An antibody against this KTSC domain-containing protein from Bacteroidota has to cover a chemically mixed surface. Aromatic and aliphatic side chains lie among amides, charged groups and exposed backbone, spread over strands, helices and loops. Burying the nonpolar parts is generally favorable, but each polar group that loses its water needs a new partner.

The target sequence is: MPSSVIKFMEYQEDSNTLKITFQTGAVYHYYDVPEFVYIGLRQARSKGRYLNTQIVGQFPFKRLQ

The starting antibody Fv is: VH: QVQLVQSGAEVKKPGSSVKVSCKASGGSLSDSLISWVRQAPGQGLEWMGWIISIIGLTNYAQKFQGRVIITADESSNTAYMELNSLKSEDTAVYYCAKRMEVENPYTGITTGFGLDIWGQGTMVTVSS VL: DIVLTQTPLSLPVSLGDQASISCRSSQSVLNYNRNNYLHWYLQKPGQSPKLLIYKISTRASGVPDRFSGSGSGTDFTLKISRVEAEDLGVYFCSQSTHGAGFTFGAGTKLELK

Predicted starting complex, target first:
Amino acid sequence: MPSSVIKFMEYQEDSNTLKITFQTGAVYHYYDVPEFVYIGLRQARSKGRYLNTQIVGQFPFKRLQ
Amino acid sequence: QVQLVQSGAEVKKPGSSVKVSCKASGGSLSDSLISWVRQAPGQGLEWMGWIISIIGLTNYAQKFQGRVIITADESSNTAYMELNSLKSEDTAVYYCAKRMEVENPYTGITTGFGLDIWGQGTMVTVSS
Amino acid sequence: DIVLTQTPLSLPVSLGDQASISCRSSQSVLNYNRNNYLHWYLQKPGQSPKLLIYKISTRASGVPDRFSGSGSGTDFTLKISRVEAEDLGVYFCSQSTHGAGFTFGAGTKLELK
Repeated sequence: MPSSVIKFMEYQEDSNTLKITFQTGAVYHYYDVPEFVYIGLRQARSKGRYLNTQIVGQFPFKRLQ
Repeated sequence: QVQLVQSGAEVKKPGSSVKVSCKASGGSLSDSLISWVRQAPGQGLEWMGWIISIIGLTNYAQKFQGRVIITADESSNTAYMELNSLKSEDTAVYYCAKRMEVENPYTGITTGFGLDIWGQGTMVTVSS
Repeated sequence: DIVLTQTPLSLPVSLGDQASISCRSSQSVLNYNRNNYLHWYLQKPGQSPKLLIYKISTRASGVPDRFSGSGSGTDFTLKISRVEAEDLGVYFCSQSTHGAGFTFGAGTKLELK
């Protein structure tokens, strides 16, 4: 779901991988993300705040672009 | 290999603002998590916030929310921390620091940990 | 919020002594995949902090093997097997698991008797 920070997001349940395209054009994959964390992000009132507190710095990641 | 060099010491009056710069060399700061940490004389370390400019995210410690603004300028490879409405208790050394990132060389997957690269610190004195 | 409590706050030693510093967290520092984001820093007089140990027990680059970290859950320890003059300063434990920021203990000053 779009937000002021997130352009696109996709979650792959079978690999617990959260894929985020940011409004800046950066693409990050976050690994070992439990589904309930993804659901929390999807439902968050402020997705930027949820990212800051629950995802960034909490999971292994790869920057693709 | 990354180095962080900060702007010089400042003396400020209560109620004013300060903006400290942190210039990176030997690598780009835009894809790094850059934190600001302060230390009052004789006291411990206090995290203020961080920026990851390539994703457009900033995060501020609750204590500083509404008073601190952390920004970055990609063209000059410089991060900034602005602290407003200064009080005497804001007298401290202000550090910028980069989060350590360990990349798996086979998968490219990265994990972040502590702050491994620190600037030299900027003394900000707030006095009337 | 998570609180890190260090003991002792001051640790007088003689050179060559073994030193042990405790850090207790108010909550577990485990994350969802059991990584522990508990770190140790040394700040020598007049210098910026330097990362010493990350992820409980992993020495940062260039850190001598006389430094070791251990612990689990809420209780963590930094040990120095034989204190040298260059080891004097203030040691901080830190966590980066909760709130995606950084929390620091109050510090332990390692100083000569």

All interfaces here are computer-generated, and the effects on binding are predicted from them rather than measured. Residues are numbered sequentially along each chain, not by an antibody scheme, and antibody residues are marked heavy or light.

At the start, CDR-H2 supplies a nonpolar cluster, heavy W50, I54, I55 and L57, which covers target residues including F22, Y28, L51 and V56. CDR-H3 runs along target P60 to K62, while light Y32 lies against target P34, F36, V37 and F59. Each variant is made from the working design, the best one so far, and compared with it.

The first variant combines heavy T58D with light N33D and is predicted to destabilize the complex. Heavy position 58, in CDR-H2, hydrogen-bonds to target N52 through its backbone, so the bond survives the new side chain. Light N33, in CDR-L1, grazes target D32 and P60, whereas the aspartate keeps no steady contact. Repulsion from target D32 is a plausible cost, but the two changes cannot be separated here. Neither is kept.

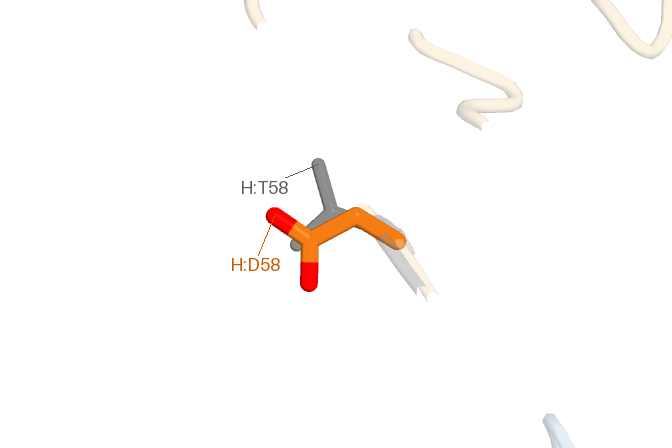
Heavy T58D is shown with the old side chain gray and the new one orange; target residues, blue in close-ups, are too distant to appear here. In every panel, a dashed line is a polar contact in that particular model; the description keeps to bonds found in a majority of the models.

Heavy I54V, in CDR-H2, leaves predicted stability about the same. Valine is one carbon shorter than isoleucine but likewise branched and nonpolar, and it preserves both the backbone hydrogen bond to target T24 and the packing against target Y28 and R63. The extra carbon seems to contribute little. With nothing gained, the working design retains isoleucine.

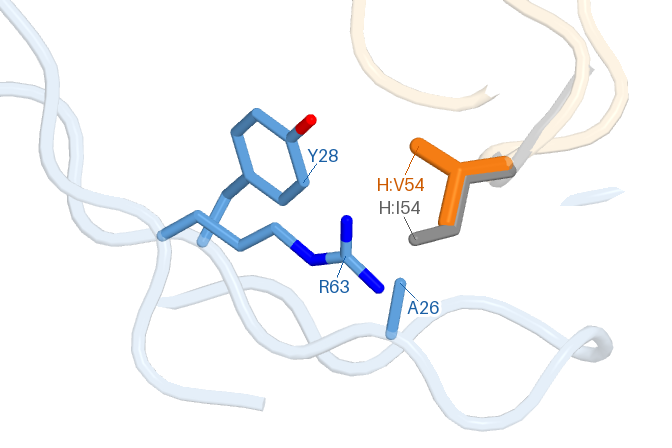
Heavy I54V is shown with target A26, Y28 and R63.

Together, heavy L33V and light G99S are predicted to destabilize the complex. In CDR-H1, the shorter valine gives up leucine's faint contact with target V56. In CDR-L3, glycine skims target N52 and T53, while serine reaches only the latter. Heavy L57 also loses its packing against target L51, which suggests that changes at marginal positions can loosen contacts elsewhere. The pair is dropped.

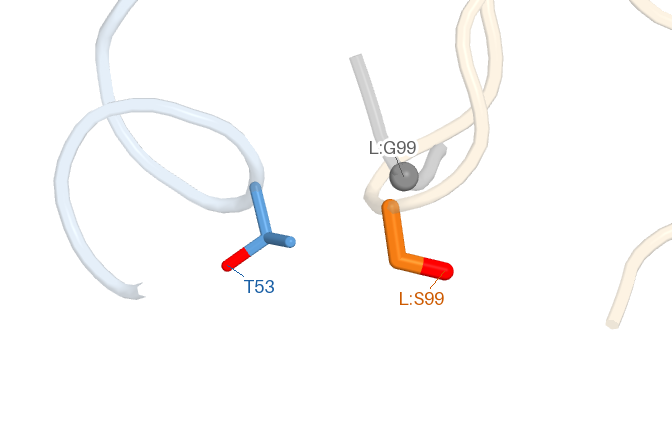
Light G99S is shown beside target T53.

For heavy T107V, in CDR-H3, the prediction is a strongly destabilized complex. The threonine's backbone forms a hydrogen bond with target K62, but the valine variant cannot be placed reliably on the target, so its contacts are unknown. Valine has nearly the same shape, with a methyl in place of the hydroxyl. That hydroxyl may help hold the loop's conformation, although this is only an inference. Threonine stays.

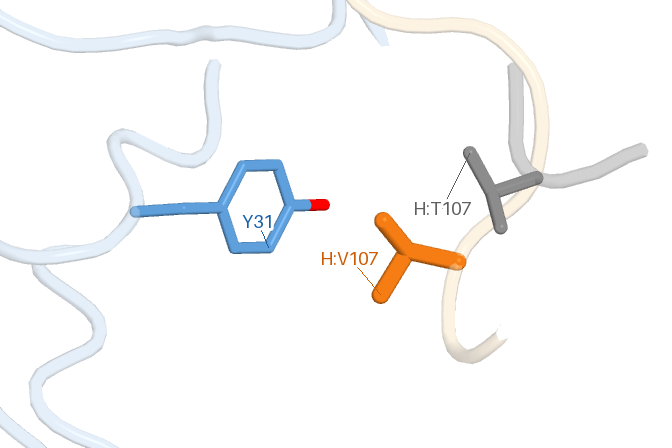
Heavy T107V is shown near target Y31.

Heavy I109K, in the same loop, makes no appreciable difference to predicted stability. Both isoleucine and lysine rest against target Y31 and P60. Lysine has a long hydrocarbon stem, which can probably supply similar packing while its charged tip stays in water. The change is not carried forward.

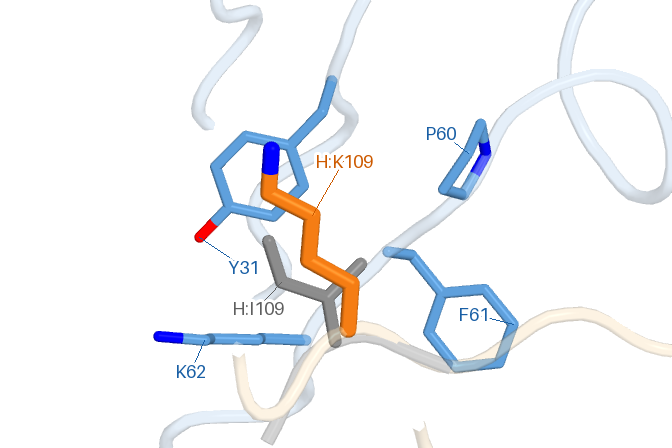
Heavy I109K is shown with target Y31, P60, F61 and K62.

Pairing heavy R99N with light N33D is predicted to destabilize the complex severely. The arginine, at the base of CDR-H3, just reaches target G57 and F61, and asparagine has no lasting contact. Light D33 now brushes target Q58 and P60, and the backbone of light H98 gains a hydrogen bond to target Q58. These small shifts hardly explain so large a loss. The arginine might support its loop, but light N33D appears in both this variant and the first and may share the blame. Both changes are discarded.

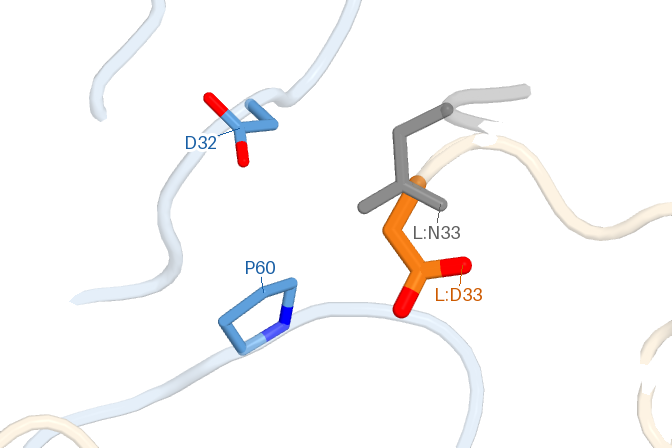
Light N33D is shown with target D32 and P60.

With light Y37S, in CDR-L1, the complex is predicted to be about as stable as before. The tyrosine has only glancing contact with target G57 and Q58. Serine loses this, while light N31 gains a hydrogen bond to target Q58. Either the ring matters little or the new bond offsets its removal. The working design is unchanged.

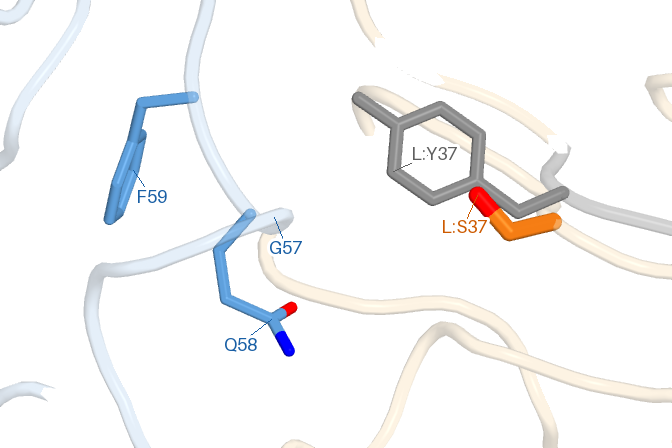
Light Y37S is shown with target G57, Q58 and F59.

Heavy E101W and heavy I109G, both in CDR-H3, are together predicted to destabilize the complex greatly. Tryptophan packs against target F61, which the glutamate only grazes. Glycine, however, cannot replace isoleucine's packing against target Y31 and P60, and heavy T107 loses its backbone hydrogen bond to target K62. Since lysine is tolerated at heavy 109, the position may need a side chain long enough to pack, though the bulky tryptophan could also displace the loop. Neither change is adopted.

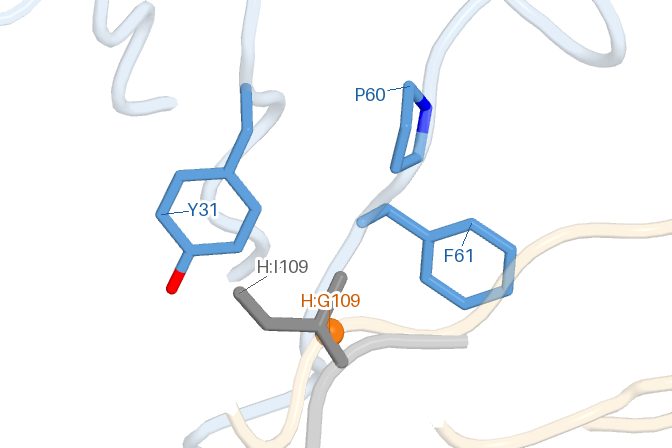
Heavy I109G is shown with target Y31, P60 and F61.

A variant carrying heavy L33M and heavy G108Y is predicted to destabilize the complex. Methionine has the same faint contact with target V56 as leucine, and tyrosine, despite its size, only skims target F61 and K62, as the CDR-H3 glycine does. Light N31 gains a hydrogen bond to target Q58. The contacts do not explain the loss, and the starting sequence remains the working design.

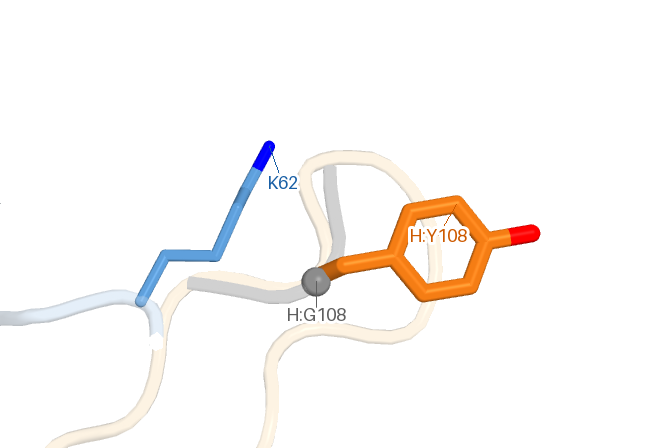
Heavy G108Y is shown beside target K62.

Heavy I55F brings a large predicted destabilization. Either side chain at this CDR-H2 position sits against target F22 and Y28, and heavy I54 even adds packing against target A26. An aromatic partner might seem natural for an aromatic patch, but phenylalanine is larger and flatter than isoleucine and probably fits the space less well. Touching the same residues does not guarantee the same fit, and isoleucine is retained.

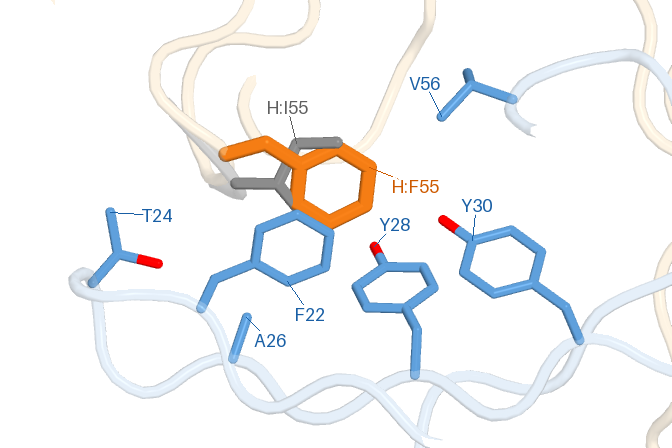
Heavy I55F is shown among target F22, T24, A26, Y28, Y30 and V56.

Heavy D31I, in CDR-H1, is predicted to stabilize the complex. Aspartate packs against target R63 and forms a salt bridge with it. Isoleucine gives up the charge pair but still packs there, and its backbone now hydrogen-bonds to that arginine. Light N33 also gains a hydrogen bond to the backbone of target D32. A surface salt bridge often barely repays the cost of stripping water from its charges, so nonpolar contact plus a backbone bond may be the better trade. Heavy D31I enters the working design.

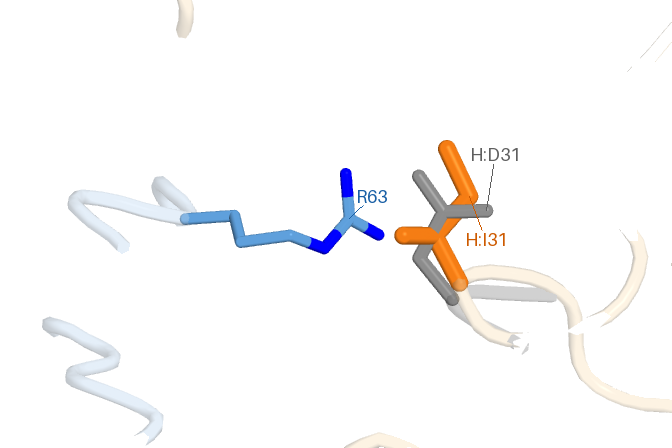
Heavy D31I is shown beside target R63.

Adding heavy W50I and light Y37F is predicted to destabilize the complex sharply. The CDR-H2 tryptophan covers target N52 and V56, and isoleucine holds on to neither. Light F37 grazes target G57 just as tyrosine does. Light H98 gains packing against target T53 and light G99 a backbone hydrogen bond with target N52, but heavy I31 loses its packing and light N33 its new bond. Because even serine is tolerated at light 37, loss of the broad indole ring is the likelier cause. The pair is set aside.

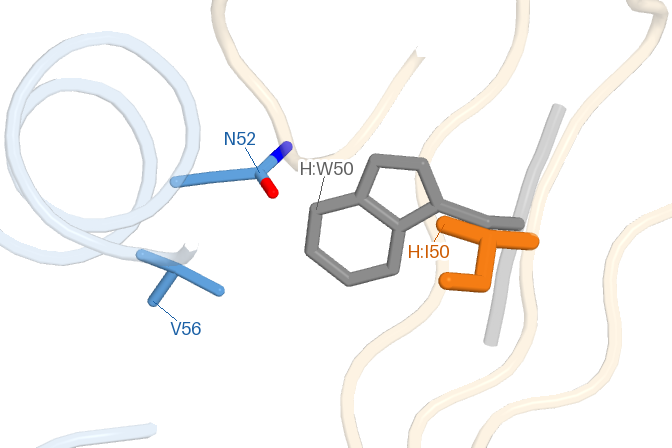
Heavy W50I is shown with target N52 and V56.

Heavy G108W is predicted to leave the complex much less stable. Tryptophan makes no more than glycine's slight contact with target F61 and K62, although heavy L57 picks up packing against target G48. Both variants with an aromatic residue at heavy 108 thus fare poorly. The loop may need backbone angles that glycine adopts easily, or may lack room for a ring. Glycine stays.

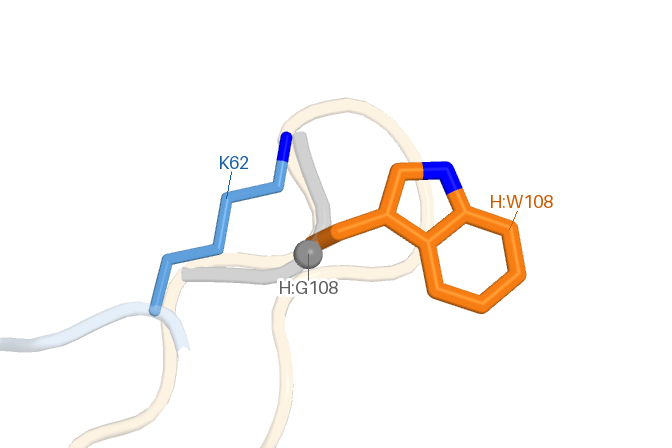
Heavy G108W is shown beside target K62.

The adjacent CDR-H3 changes heavy T111R and heavy G112L are predicted to stabilize the complex. Arginine packs against target P60, which threonine only brushes, and leucine settles onto target G57 and F61, where glycine has no steady contact. Light N33 loses its bond to the backbone of target D32. The longer side chains appear to cover previously underused surface, though their separate contributions are unknown. Both join heavy D31I in the working design.

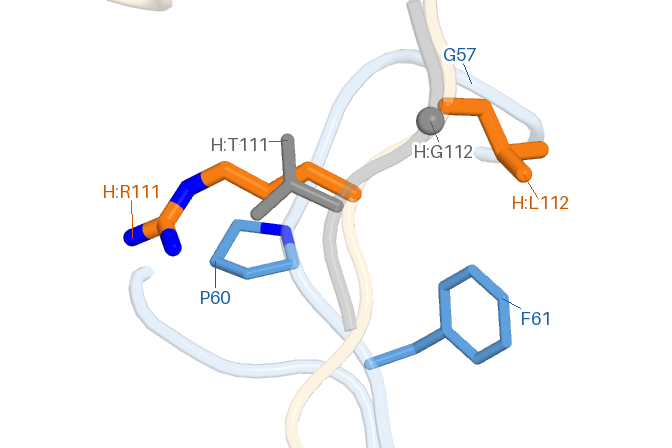
Heavy T111R and G112L are shown with target G57, P60 and F61.

In CDR-H2, heavy L57Y is predicted to destabilize the complex substantially. In the working design the leucine lies against target V5, G48 and N52, and tyrosine meets the same residues. Farther away, heavy I31 loses both its hydrogen bond and its packing with target R63, while heavy I54 gains packing there. The larger ring may shift how the antibody sits, with the cost appearing in another loop. Leucine is kept.

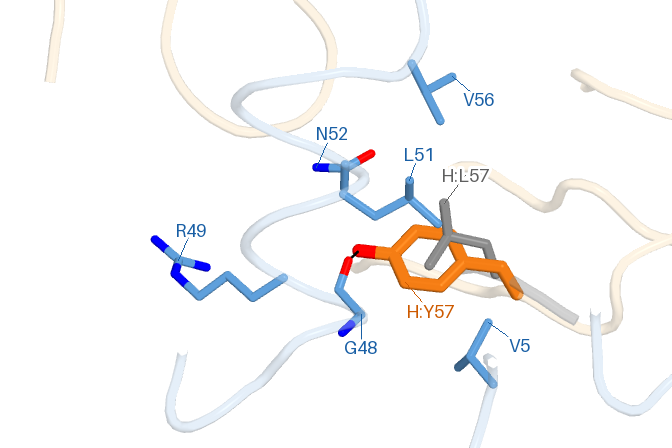
Heavy L57Y is shown with target V5, G48, R49, L51, N52 and V56.

Combining heavy S32Y with heavy T58D is predicted to stabilize the complex. Neither serine nor tyrosine at heavy 32, in CDR-H1, contacts the target steadily, and heavy D58 keeps the backbone hydrogen bond to target N52. The only new contact is between light A100 and target G57, so the contacts offer little explanation. Heavy T58D also belongs to the unfavorable first variant, with a different partner and background, which shows why a paired result is no verdict on either member. Both changes are carried forward.

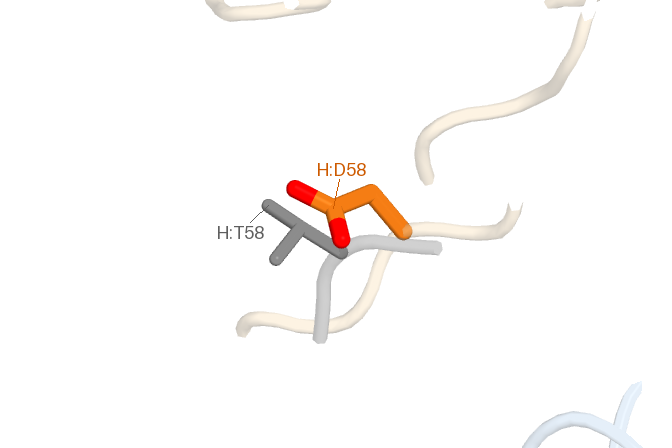
Heavy T58D is shown with no target residue near enough to draw.

Heavy I54V together with heavy I55W is predicted to destabilize the complex strongly. Valine keeps the backbone bond to target T24 but loses the packing against target Y28. Tryptophan extends beyond target F22 and Y28 to Y30 and V56, and light A100 moves from target G57 to V56. Heavy I54V alone is neutral in the starting background, whereas heavy I55F is very unfavorable, so excess bulk at heavy 55 is the probable cause despite the wider contact. The variant is dropped.

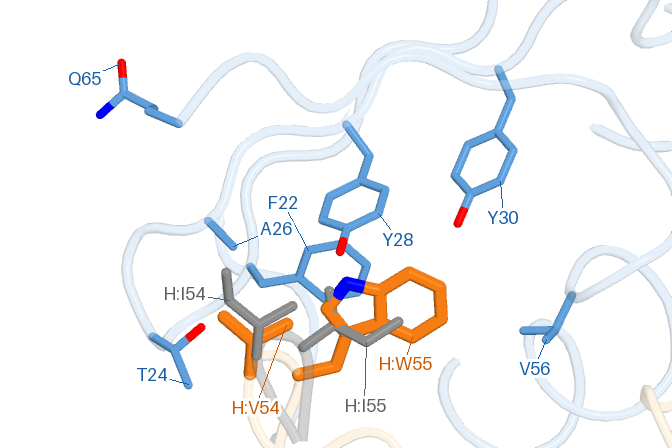
Heavy I54V and I55W are shown with target residues including F22, T24, Y28, Y30 and V56.

The best design overall carries heavy D31I, S32Y, T58D, T111R and G112L, with the light chain unchanged. Its complex is predicted to be far more stable than the starting one.

Its sequence is: VH: QVQLVQSGAEVKKPGSSVKVSCKASGGSLSIYLISWVRQAPGQGLEWMGWIISIIGLDNYAQKFQGRVIITADESSNTAYMELNSLKSEDTAVYYCAKRMEVENPYTGITRLFGLDIWGQGTMVTVSS VL: DIVLTQTPLSLPVSLGDQASISCRSSQSVLNYNRNNYLHWYLQKPGQSPKLLIYKISTRASGVPDRFSGSGSGTDFTLKISRVEAEDLGVYFCSQSTHGAGFTFGAGTKLELK

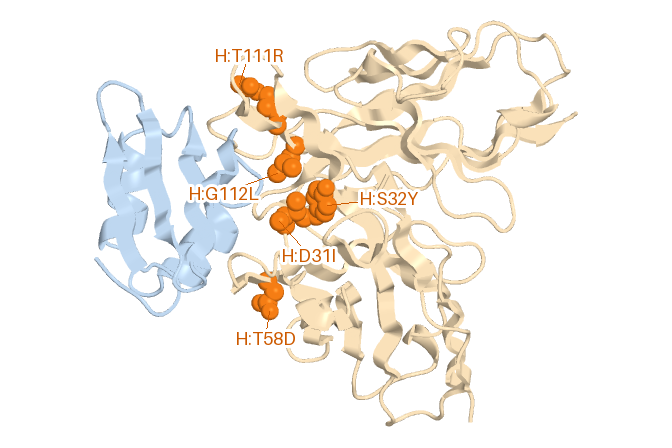
The whole final complex is shown with the target pale blue, the antibody pale orange and the side chains that differ from the start as orange spheres.

The final interface is modelled with confidence. It includes salt bridges from heavy R111 to target D32 and from heavy E101 to target R63. Light Y32 covers target F36, V37 and F59, while light N33 and N35 hydrogen-bond to the backbone of target Q58 and G57, respectively.

Against this target, the predictions favor nonpolar side chains of closely matched size, supported by backbone hydrogen bonds. In CDR-H2, that means tryptophan at heavy 50 over target N52 and V56, isoleucine at heavy 55 against target F22 and Y28, leucine at heavy 57, and isoleucine or valine at heavy 54. Facing target R63, heavy 31 does better with isoleucine than with aspartate. In CDR-H3, they favor threonine and glycine at heavy 107 and 108, a side chain at heavy 109 long enough to cover target Y31 and P60, and the arginine and leucine pair at heavy 111 and 112 over target G57, P60 and F61. Heavy Y32 and D58 are favored together, for unclear reasons. The changes to avoid are aromatic rings at heavy 55, 57 and 108 and valine at heavy 107. Less certainly, since the evidence comes from paired changes, the predictions also disfavor an acid at light 33 and smaller side chains at heavy 50, 99 and 109.